Editing an antibody Fv against a DUF493 protein

The starting design is an antibody Fv, modelled with its heavy-chain loops lying across the strands and loops of a DUF493 domain-containing protein from a Bdellovibrionales bacterium.

Target sequence, possibly one domain of the protein: MSEEDSANIERLKALLESNHDFPTKYMFKFIVPQTKEREVKNIFPYENVRMNFSKRGKYISITVELLMESSEAVLEVYKAAQSIEGLIAL

Starting design: VH: EVKLEESGAELVRPGASVTLSCAASGYTFTLYEIHWVKQPPVGGLEWIGTLDPGDGDTAYNQNFKGRATLTADKSSSTAYMELRSLTSEDSAVYYCTRATVHAEDDRVVLNLEYWGQGTSVTVSS VL: DIQMTQSPSSLSASLGGKVTITCQSSQDIENYIGWYQHKPGKGPRLLIHYSSKLAPDIPSRFSGSGSGRDYSFSISNLEPEDTATYYCLQTDDLPWTFGAGTKLELK

Predicted starting complex, target first:
Amino acid sequence: MSEEDSANIERLKALLESNHDFPTKYMFKFIVPQTKEREVKNIFPYENVRMNFSKRGKYISITVELLMESSEAVLEVYKAAQSIEGLIAL
Amino acid sequence: EVKLEESGAELVRPGASVTLSCAASGYTFTLYEIHWVKQPPVGGLEWIGTLDPGDGDTAYNQNFKGRATLTADKSSSTAYMELRSLTSEDSAVYYCTRATVHAEDDRVVLNLEYWGQGTSVTVSS
Amino acid sequence: DIQMTQSPSSLSASLGGKVTITCQSSQDIENYIGWYQHKPGKGPRLLIHYSSKLAPDIPSRFSGSGSGRDYSFSISNLEPEDTATYYCLQTDDLPWTFGAGTKLELK
């Protein structure tokens, strides 16, 4: 990991901490292709996520609110989400 | 940069068929719908249909059903539209366009954000 | 099919002015409407989606509003580059349908 990448991660972490007092309820919102529903649910295996389908059902808007213990926990969710092809984080 | 490059102008005879191509680049081809739109020389735009390049699913405007066929080649990231049984009424510019997906008010919203330059088709009688 | 009645069919306006174009749908389309600019020799350009949301890189002098069956699109501080044909498109139900278009000319 480069010095620049580490600094960028620390900036993101500081931004999360400046905007939130952890532990806090944090809302994740994603859009995925319909075929990726299971992969998103695997990020949140014990949670009921709210889903809304596009008119033709090809895309899903996913909303989940969780108690997050730290900024690091939030970053881990976004890292897992980045592995899902076609995911848009909102 | 998302780009849609359409095939060149076509001059065809009545009753013939034409196949138009739309080469996509700058994004993952299978994740977004490709739509086709007709611009006649007089009058406004008309939606022809949509194709999901990921699974080949299609839907058509009834005015074109049975005459238009939408397909895609994943390996070349290229969408195709075949128009059959051409008449002078089919003389037009044809656009391919890629949908983009947004979330608004907890709804998933599609819009036609990226467009090709258009392919002119002239059916000479 | 959902019909989109677009008015007016043509407009002539002065630089720096403002114009408003309307679309009325034959049924409630719940803000599933976009507004497009179309110039000869080019593909259409998305300006507004979901009734009122600016598309990326579109100046805020373009605006949209409305709900239900009645939708409006406005251009303020008109520039010469705004000479074009403008279309609404409903995306609530298939087939997607355009309004008939409004040809705008600047003096």

Binder residues are labelled HC for the heavy chain or LC for the light chain, and numbering runs sequentially along each chain. Every structure and outcome here comes from computation, not experiment.

A basic loop on the target faces a cluster of acidic side chains. Target K58 pairs with HC D52, D55 and D57, target R56 with HC E33 and D57, and target K55 with LC D92. Meanwhile, CDR-H3 lies along the target's strands, where HC V101 rests on I31 and Y59, and HC D106 reaches K29 and R50. Each mutant is built on the incumbent, the best design so far, and compared with it.

Following HC D52->E + HC V108->Y, the binder is predicted to bind much more weakly. HC D52 forms a salt bridge with target K58, and HC V108 nestles against target F53, S54, I60 and S61. The mutant has no reliable pose, so its contacts are unknown. Both edits lengthen a side chain at the interface, making crowding a plausible cause.

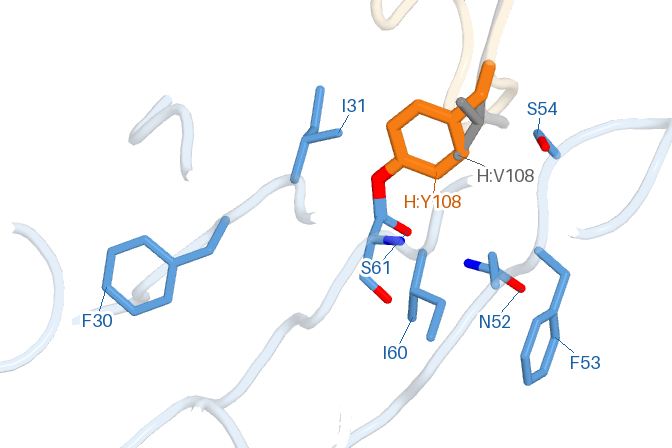
HC V108->Y near target F53, S54, I60 and S61, with the old side chain in gray, the new one in orange and target residues in blue. The close-ups each come from a single predicted structure, whose polar contacts are dashed; only those that persist from model to model count as bonds in the text.

HC T58->D + HC V101->L leaves predicted binding about the same. HC position 58 only grazes target R56 with either side chain. The leucine keeps valine's contacts with target I31 and Y59 and extends to I88, while HC D57 stops packing against target K58. The extra reach brings no net benefit in this pairing, and the starting design stays.

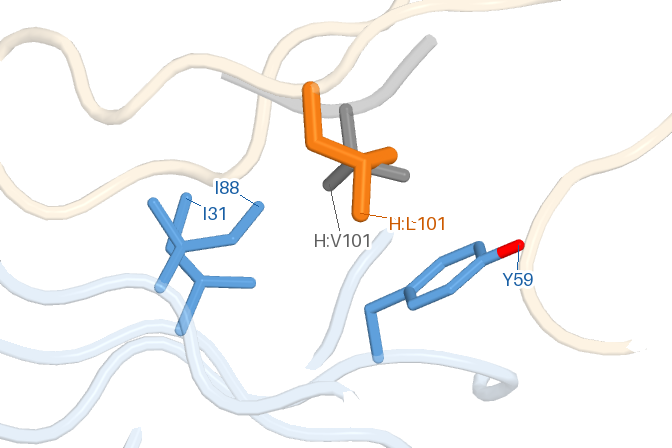
HC V101->L beside target I31, Y59 and I88.

Here is the call for HC E33->M + HC D57->W: predicted binding is down. The methionine lies against target K58 and the tryptophan against R56, but neither can replace the salt bridges of the acids. HC D52 picks up R56, while HC D55 loses K58. Greasy contact appears to be a poor substitute for charge pairing on this loop.

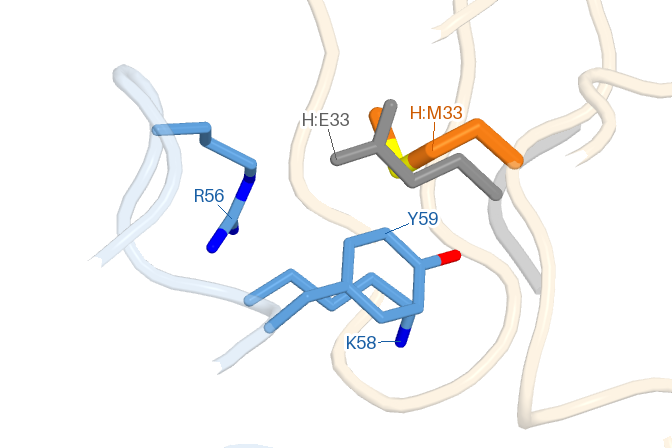
HC E33->M with target R56, K58 and Y59.

HC H102->M + HC D106->N yields a binder modelled as roughly equivalent to the incumbent. HC position 102 brushes target I31 before and after. The asparagine gives up the salt bridges to target K29 and R50 but keeps the backbone hydrogen bond to N52. This suggests that the charge here is dispensable, at least when a polar side chain of similar shape replaces it.

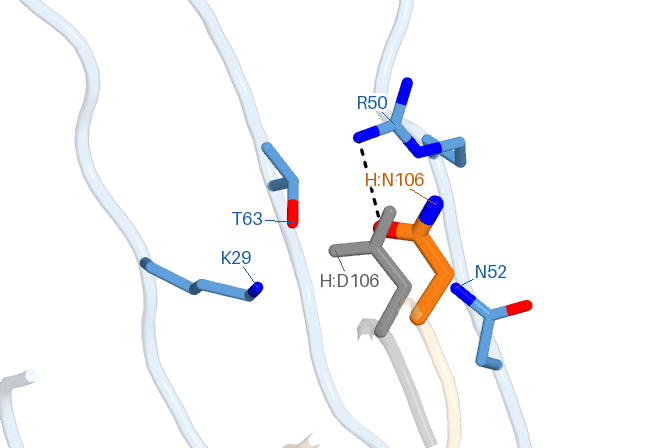
HC D106->N among target K29, R50, N52 and T63.

Binding-wise, HC T50->S + HC D52->G is predicted to be impaired. Serine, like threonine, makes only glancing contact with target R56. Glycine has no side chain to offer target K58, so both the packing and the salt bridge disappear. HC L31 also loses its backbone hydrogen bond to target Y59. The missing aspartate is the likelier culprit, though the edits are not separated.

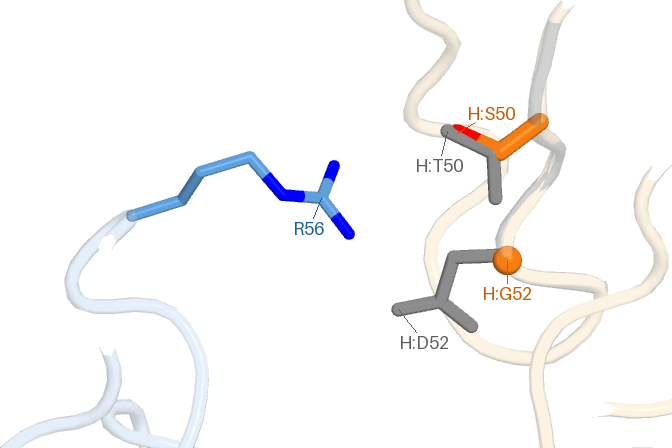
HC T50->S and HC D52->G near target R56, with the old binder laid onto the new pose.

With HC D52->K + LC E30->R, the binder is expected to bind far more weakly. HC D52 pairs with target K58, and LC E30 sits at the fringe of target K55. The mutant settles into no trustworthy pose, but both edits turn an acid into a base beside a lysine, so repulsion is a natural explanation.

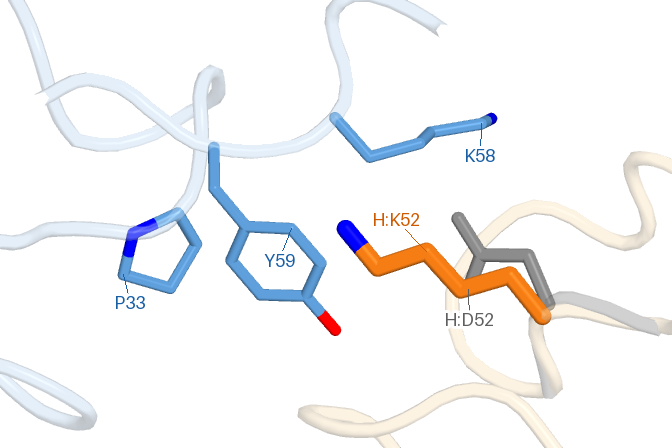
HC D52->K laid onto the earlier design's pose, near target P33, K58 and Y59.

HC V101->F + HC N111->A makes the design bind better in the model. The phenylalanine spans target I31, Y59 and I88, where valine reaches only the first two. HC position 111 has no lasting target contact in either form. Nearby, HC Y32 now meets target I88, and HC D106 gains hydrogen bonds to S61 and T63, although HC L31 loses its bond to Y59. The ring probably fills the hydrophobic patch more fully, but the alanine may contribute indirectly. Both edits enter the incumbent.

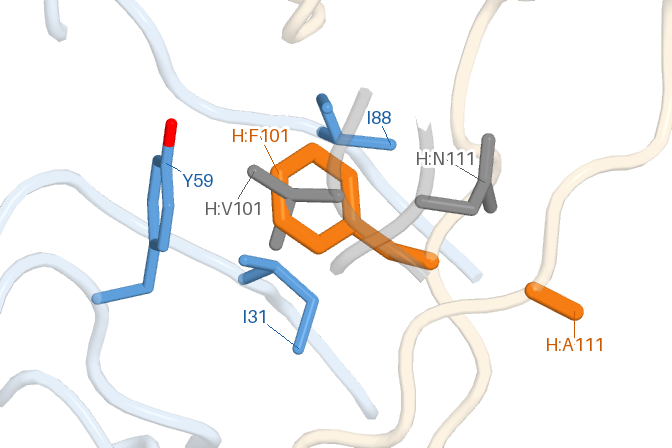
HC V101->F and HC N111->A, with target I31, Y59 and I88.

For HC Y32->F + HC F101->Y, the computed call is that binding is down. One edit removes a hydroxyl and the other adds one. HC Y101 keeps the ring's contacts, touches target P33 and donates a hydrogen bond to the backbone of G86. However, HC F32 no longer rests on target I88, and HC D106 loses its bonds to S61 and T63. A new hydrogen bond need not pay for the rearrangement that comes with it.

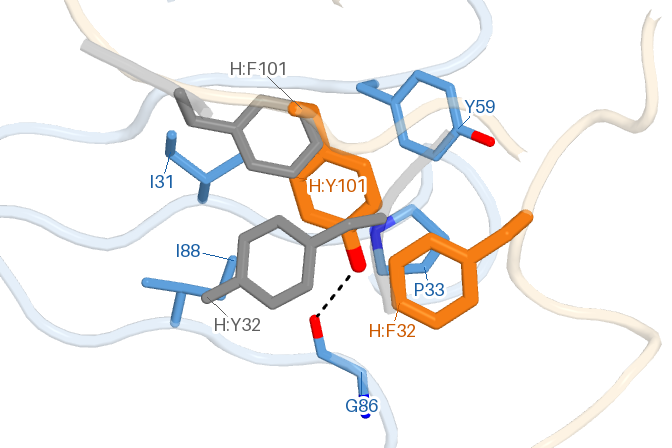
HC F101->Y and HC Y32->F around target I31, P33, Y59, G86 and I88.

Applied to the incumbent, HC E33->W + HC F101->A yields a far looser predicted binder. No dependable pose emerges. The tryptophan removes the acid that pairs with target R56, and alanine is presumably too short to cover target I31, Y59 and I88. Either loss could matter.

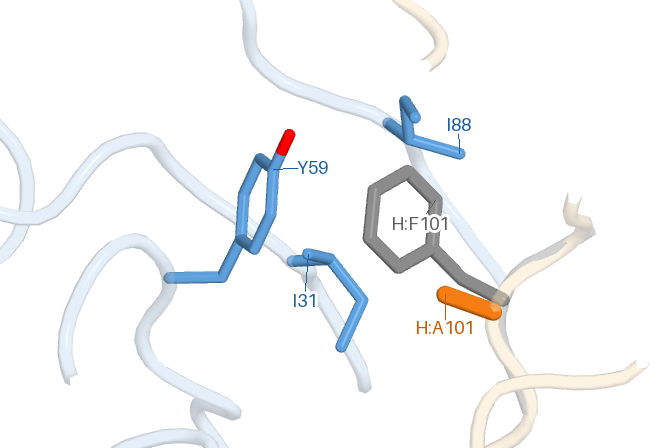
HC F101->A laid onto the earlier design's pose, beside target I31, Y59 and I88.

The HC F101->W + HC D106->G mutant is strongly impaired in predicted binding. Tryptophan touches the same three target residues as phenylalanine, but HC Y32 loses target I88. Glycine keeps only the backbone bond to target N52, dropping the links to R50, S61 and T63. The larger ring may fit poorly, or glycine may leave CDR-H3 too flexible and too lightly attached.

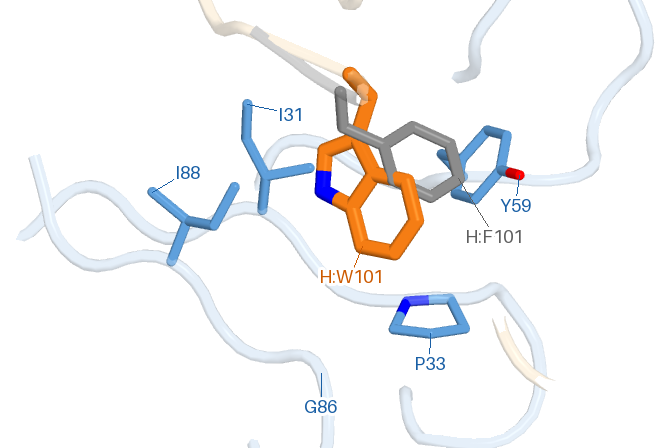
HC F101->W near target I31, P33, Y59, G86 and I88, with the old binder laid onto the new pose.

Following HC V109->I + LC S51->A, the binder is predicted to bind more strongly. Neither position makes a persistent contact with the target, before or after. Elsewhere, HC E33 now packs against target Y59, and LC E30 forms a salt bridge with target K55. The edits may subtly reposition the loops, but their own contacts do not explain the gain. Both are carried forward.

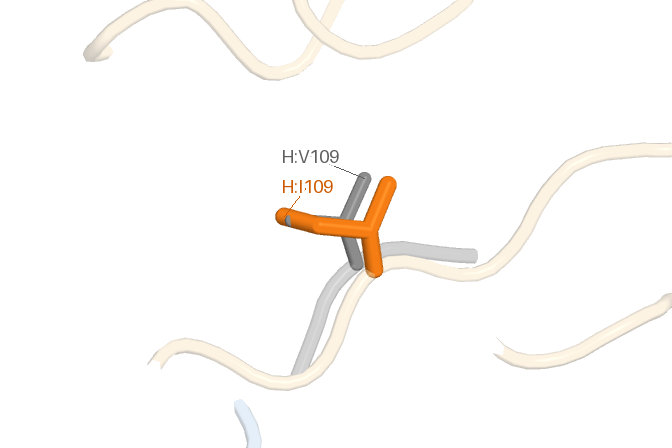
HC V109->I, with no target residue close enough to be drawn.

HC F101->L + LC Y32->H makes predicted binding worse. Leucine still touches target I31, Y59 and I88, and histidine still lies against target K55. Around them, HC E33 loses its packing and hydrogen bond with target Y59, and HC L31 slips off I88. Reaching the same residues is apparently not the same as fitting them, and leucine may lack the useful breadth of a flat ring. The histidine could share the blame.

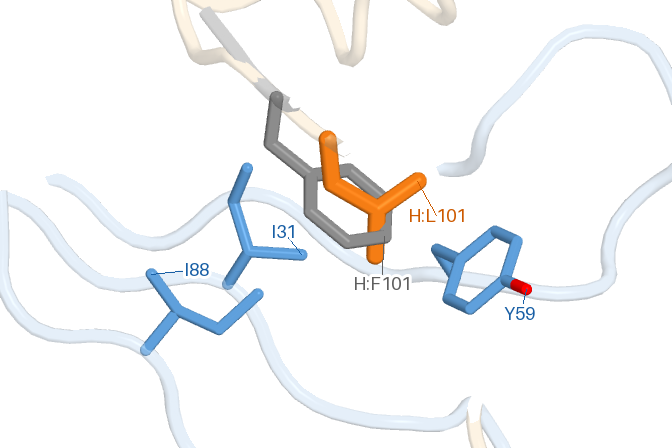
HC F101->L against target I31, Y59 and I88.

The prediction for HC F101->V + HC R107->K is that binding is sharply down. Returning to valine gives up target I88, and HC L31 and Y32 lose that residue too. The lysine drops the arginine's faint contact with target S61. Since HC R107 contributes so little directly, the uncovered hydrophobic patch is the more likely cause.

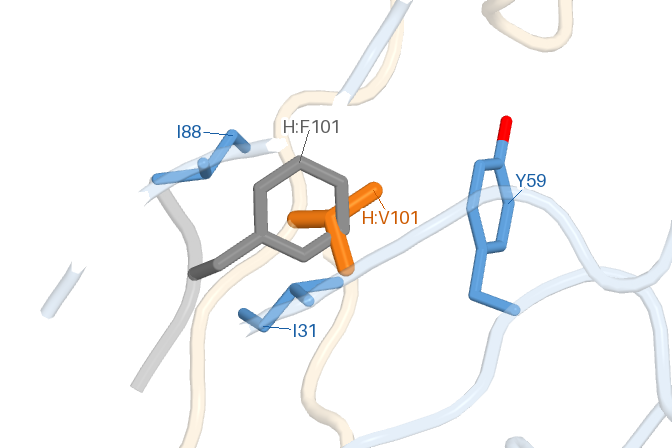
HC F101->V with target I31, Y59 and I88.

HC H102->Y + LC Y32->F yields a tighter binder in the model. HC position 102 only skims target L90 with either ring. LC F32 packs against target K55 as the tyrosine does, so the hydroxyl seems unnecessary for that contact. The only new neighbouring pair, HC R107 and target K55, brings like charges together, so the contacts leave the improvement unexplained. Both edits join the incumbent.

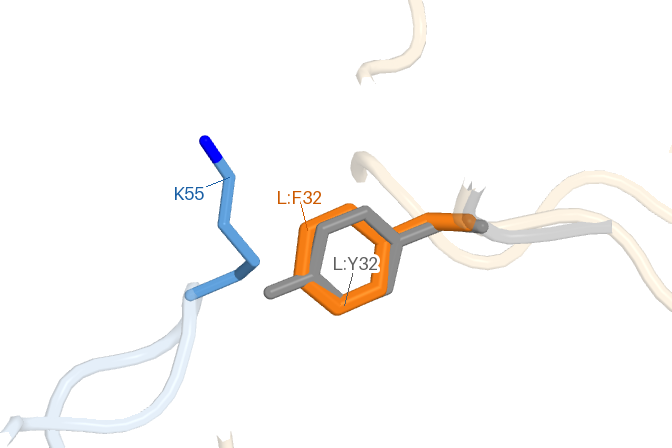
LC Y32->F beside target K55.

In predicted binding, HC R107->H + HC L110->Y is impaired. Histidine removes the positive charge near target K55. The tyrosine hydrogen bonds to target R56 and packs on Y59, both of which leucine hardly reaches. Yet HC E33 and V108 lose their packing on Y59, and HC V108 also loses target I60. The bigger side chain may gain its contacts at its neighbours' expense.

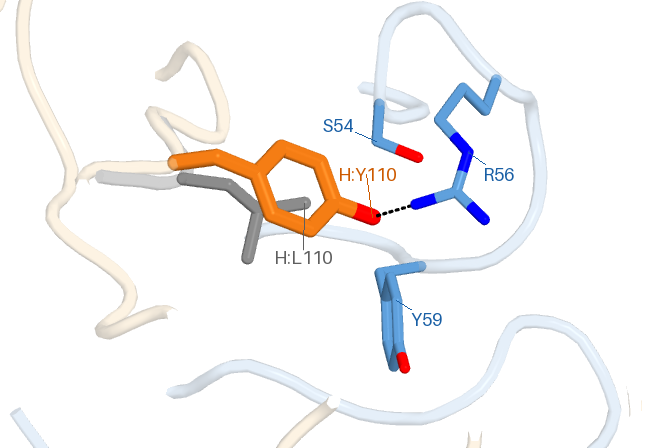
HC L110->Y near target S54, R56 and Y59.

Following HC F101->Y + HC D106->L, the binder is expected to bind more weakly. The tyrosine keeps the hydrophobic contacts and adds a hydrogen bond to target Y59. Leucine preserves the backbone bonds to target N52 and S61, but replaces the R50 salt bridge and T63 hydrogen bond with simple packing. HC V108 again loses target Y59 and I60. A greasy side chain may suit this polar spot poorly, though tyrosine at HC 101 also features in an earlier loss.

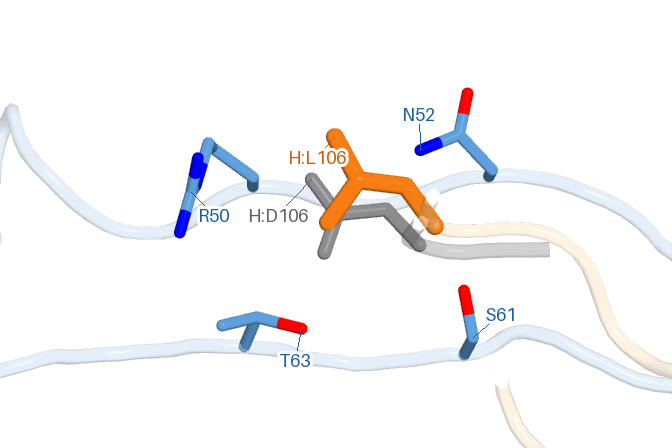
HC D106->L among target R50, N52, S61 and T63.

The best design overall carries HC V101->F + HC H102->Y + HC V109->I + HC N111->A + LC Y32->F + LC S51->A. It has a confidently modelled interface and is predicted to bind far better than the start.

Final design: VH: EVKLEESGAELVRPGASVTLSCAASGYTFTLYEIHWVKQPPVGGLEWIGTLDPGDGDTAYNQNFKGRATLTADKSSSTAYMELRSLTSEDSAVYYCTRATFYAEDDRVILALEYWGQGTSVTVSS VL: DIQMTQSPSSLSASLGGKVTITCQSSQDIENFIGWYQHKPGKGPRLLIHYASKLAPDIPSRFSGSGSGRDYSFSISNLEPEDTATYYCLQTDDLPWTFGAGTKLELK

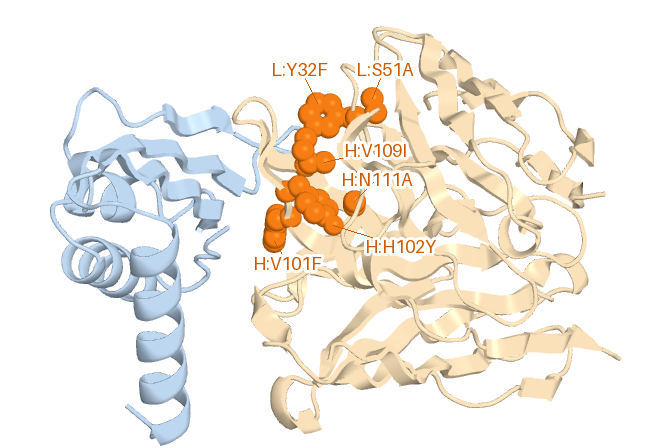
The whole final complex, with the target in pale blue, the binder in pale orange and the side chains that differ from the start as orange spheres.

For this target, the predictions favor phenylalanine at HC 101, covering target I31, Y59 and I88, with HC L31 and Y32 alongside on I88. Every mutant that replaces this phenylalanine fares worse, whether the substitute is smaller, larger or hydroxylated, although each carries a second edit.

They also favor acids facing the target's basic loop: HC D52, D55 and D57 for K58, HC E33 for R56, and LC E30 and D92 for K55, with LC F32 packed against that lysine. Along the strands, they favor a compact valine at HC 108 and a small polar residue at HC 106, where aspartate is retained and asparagine appears tolerated. The changes to avoid are stripping or reversing the charges that face the basic loop, lengthening HC D52, putting glycine or leucine at HC 106, and adding bulky rings at HC 108 or 110.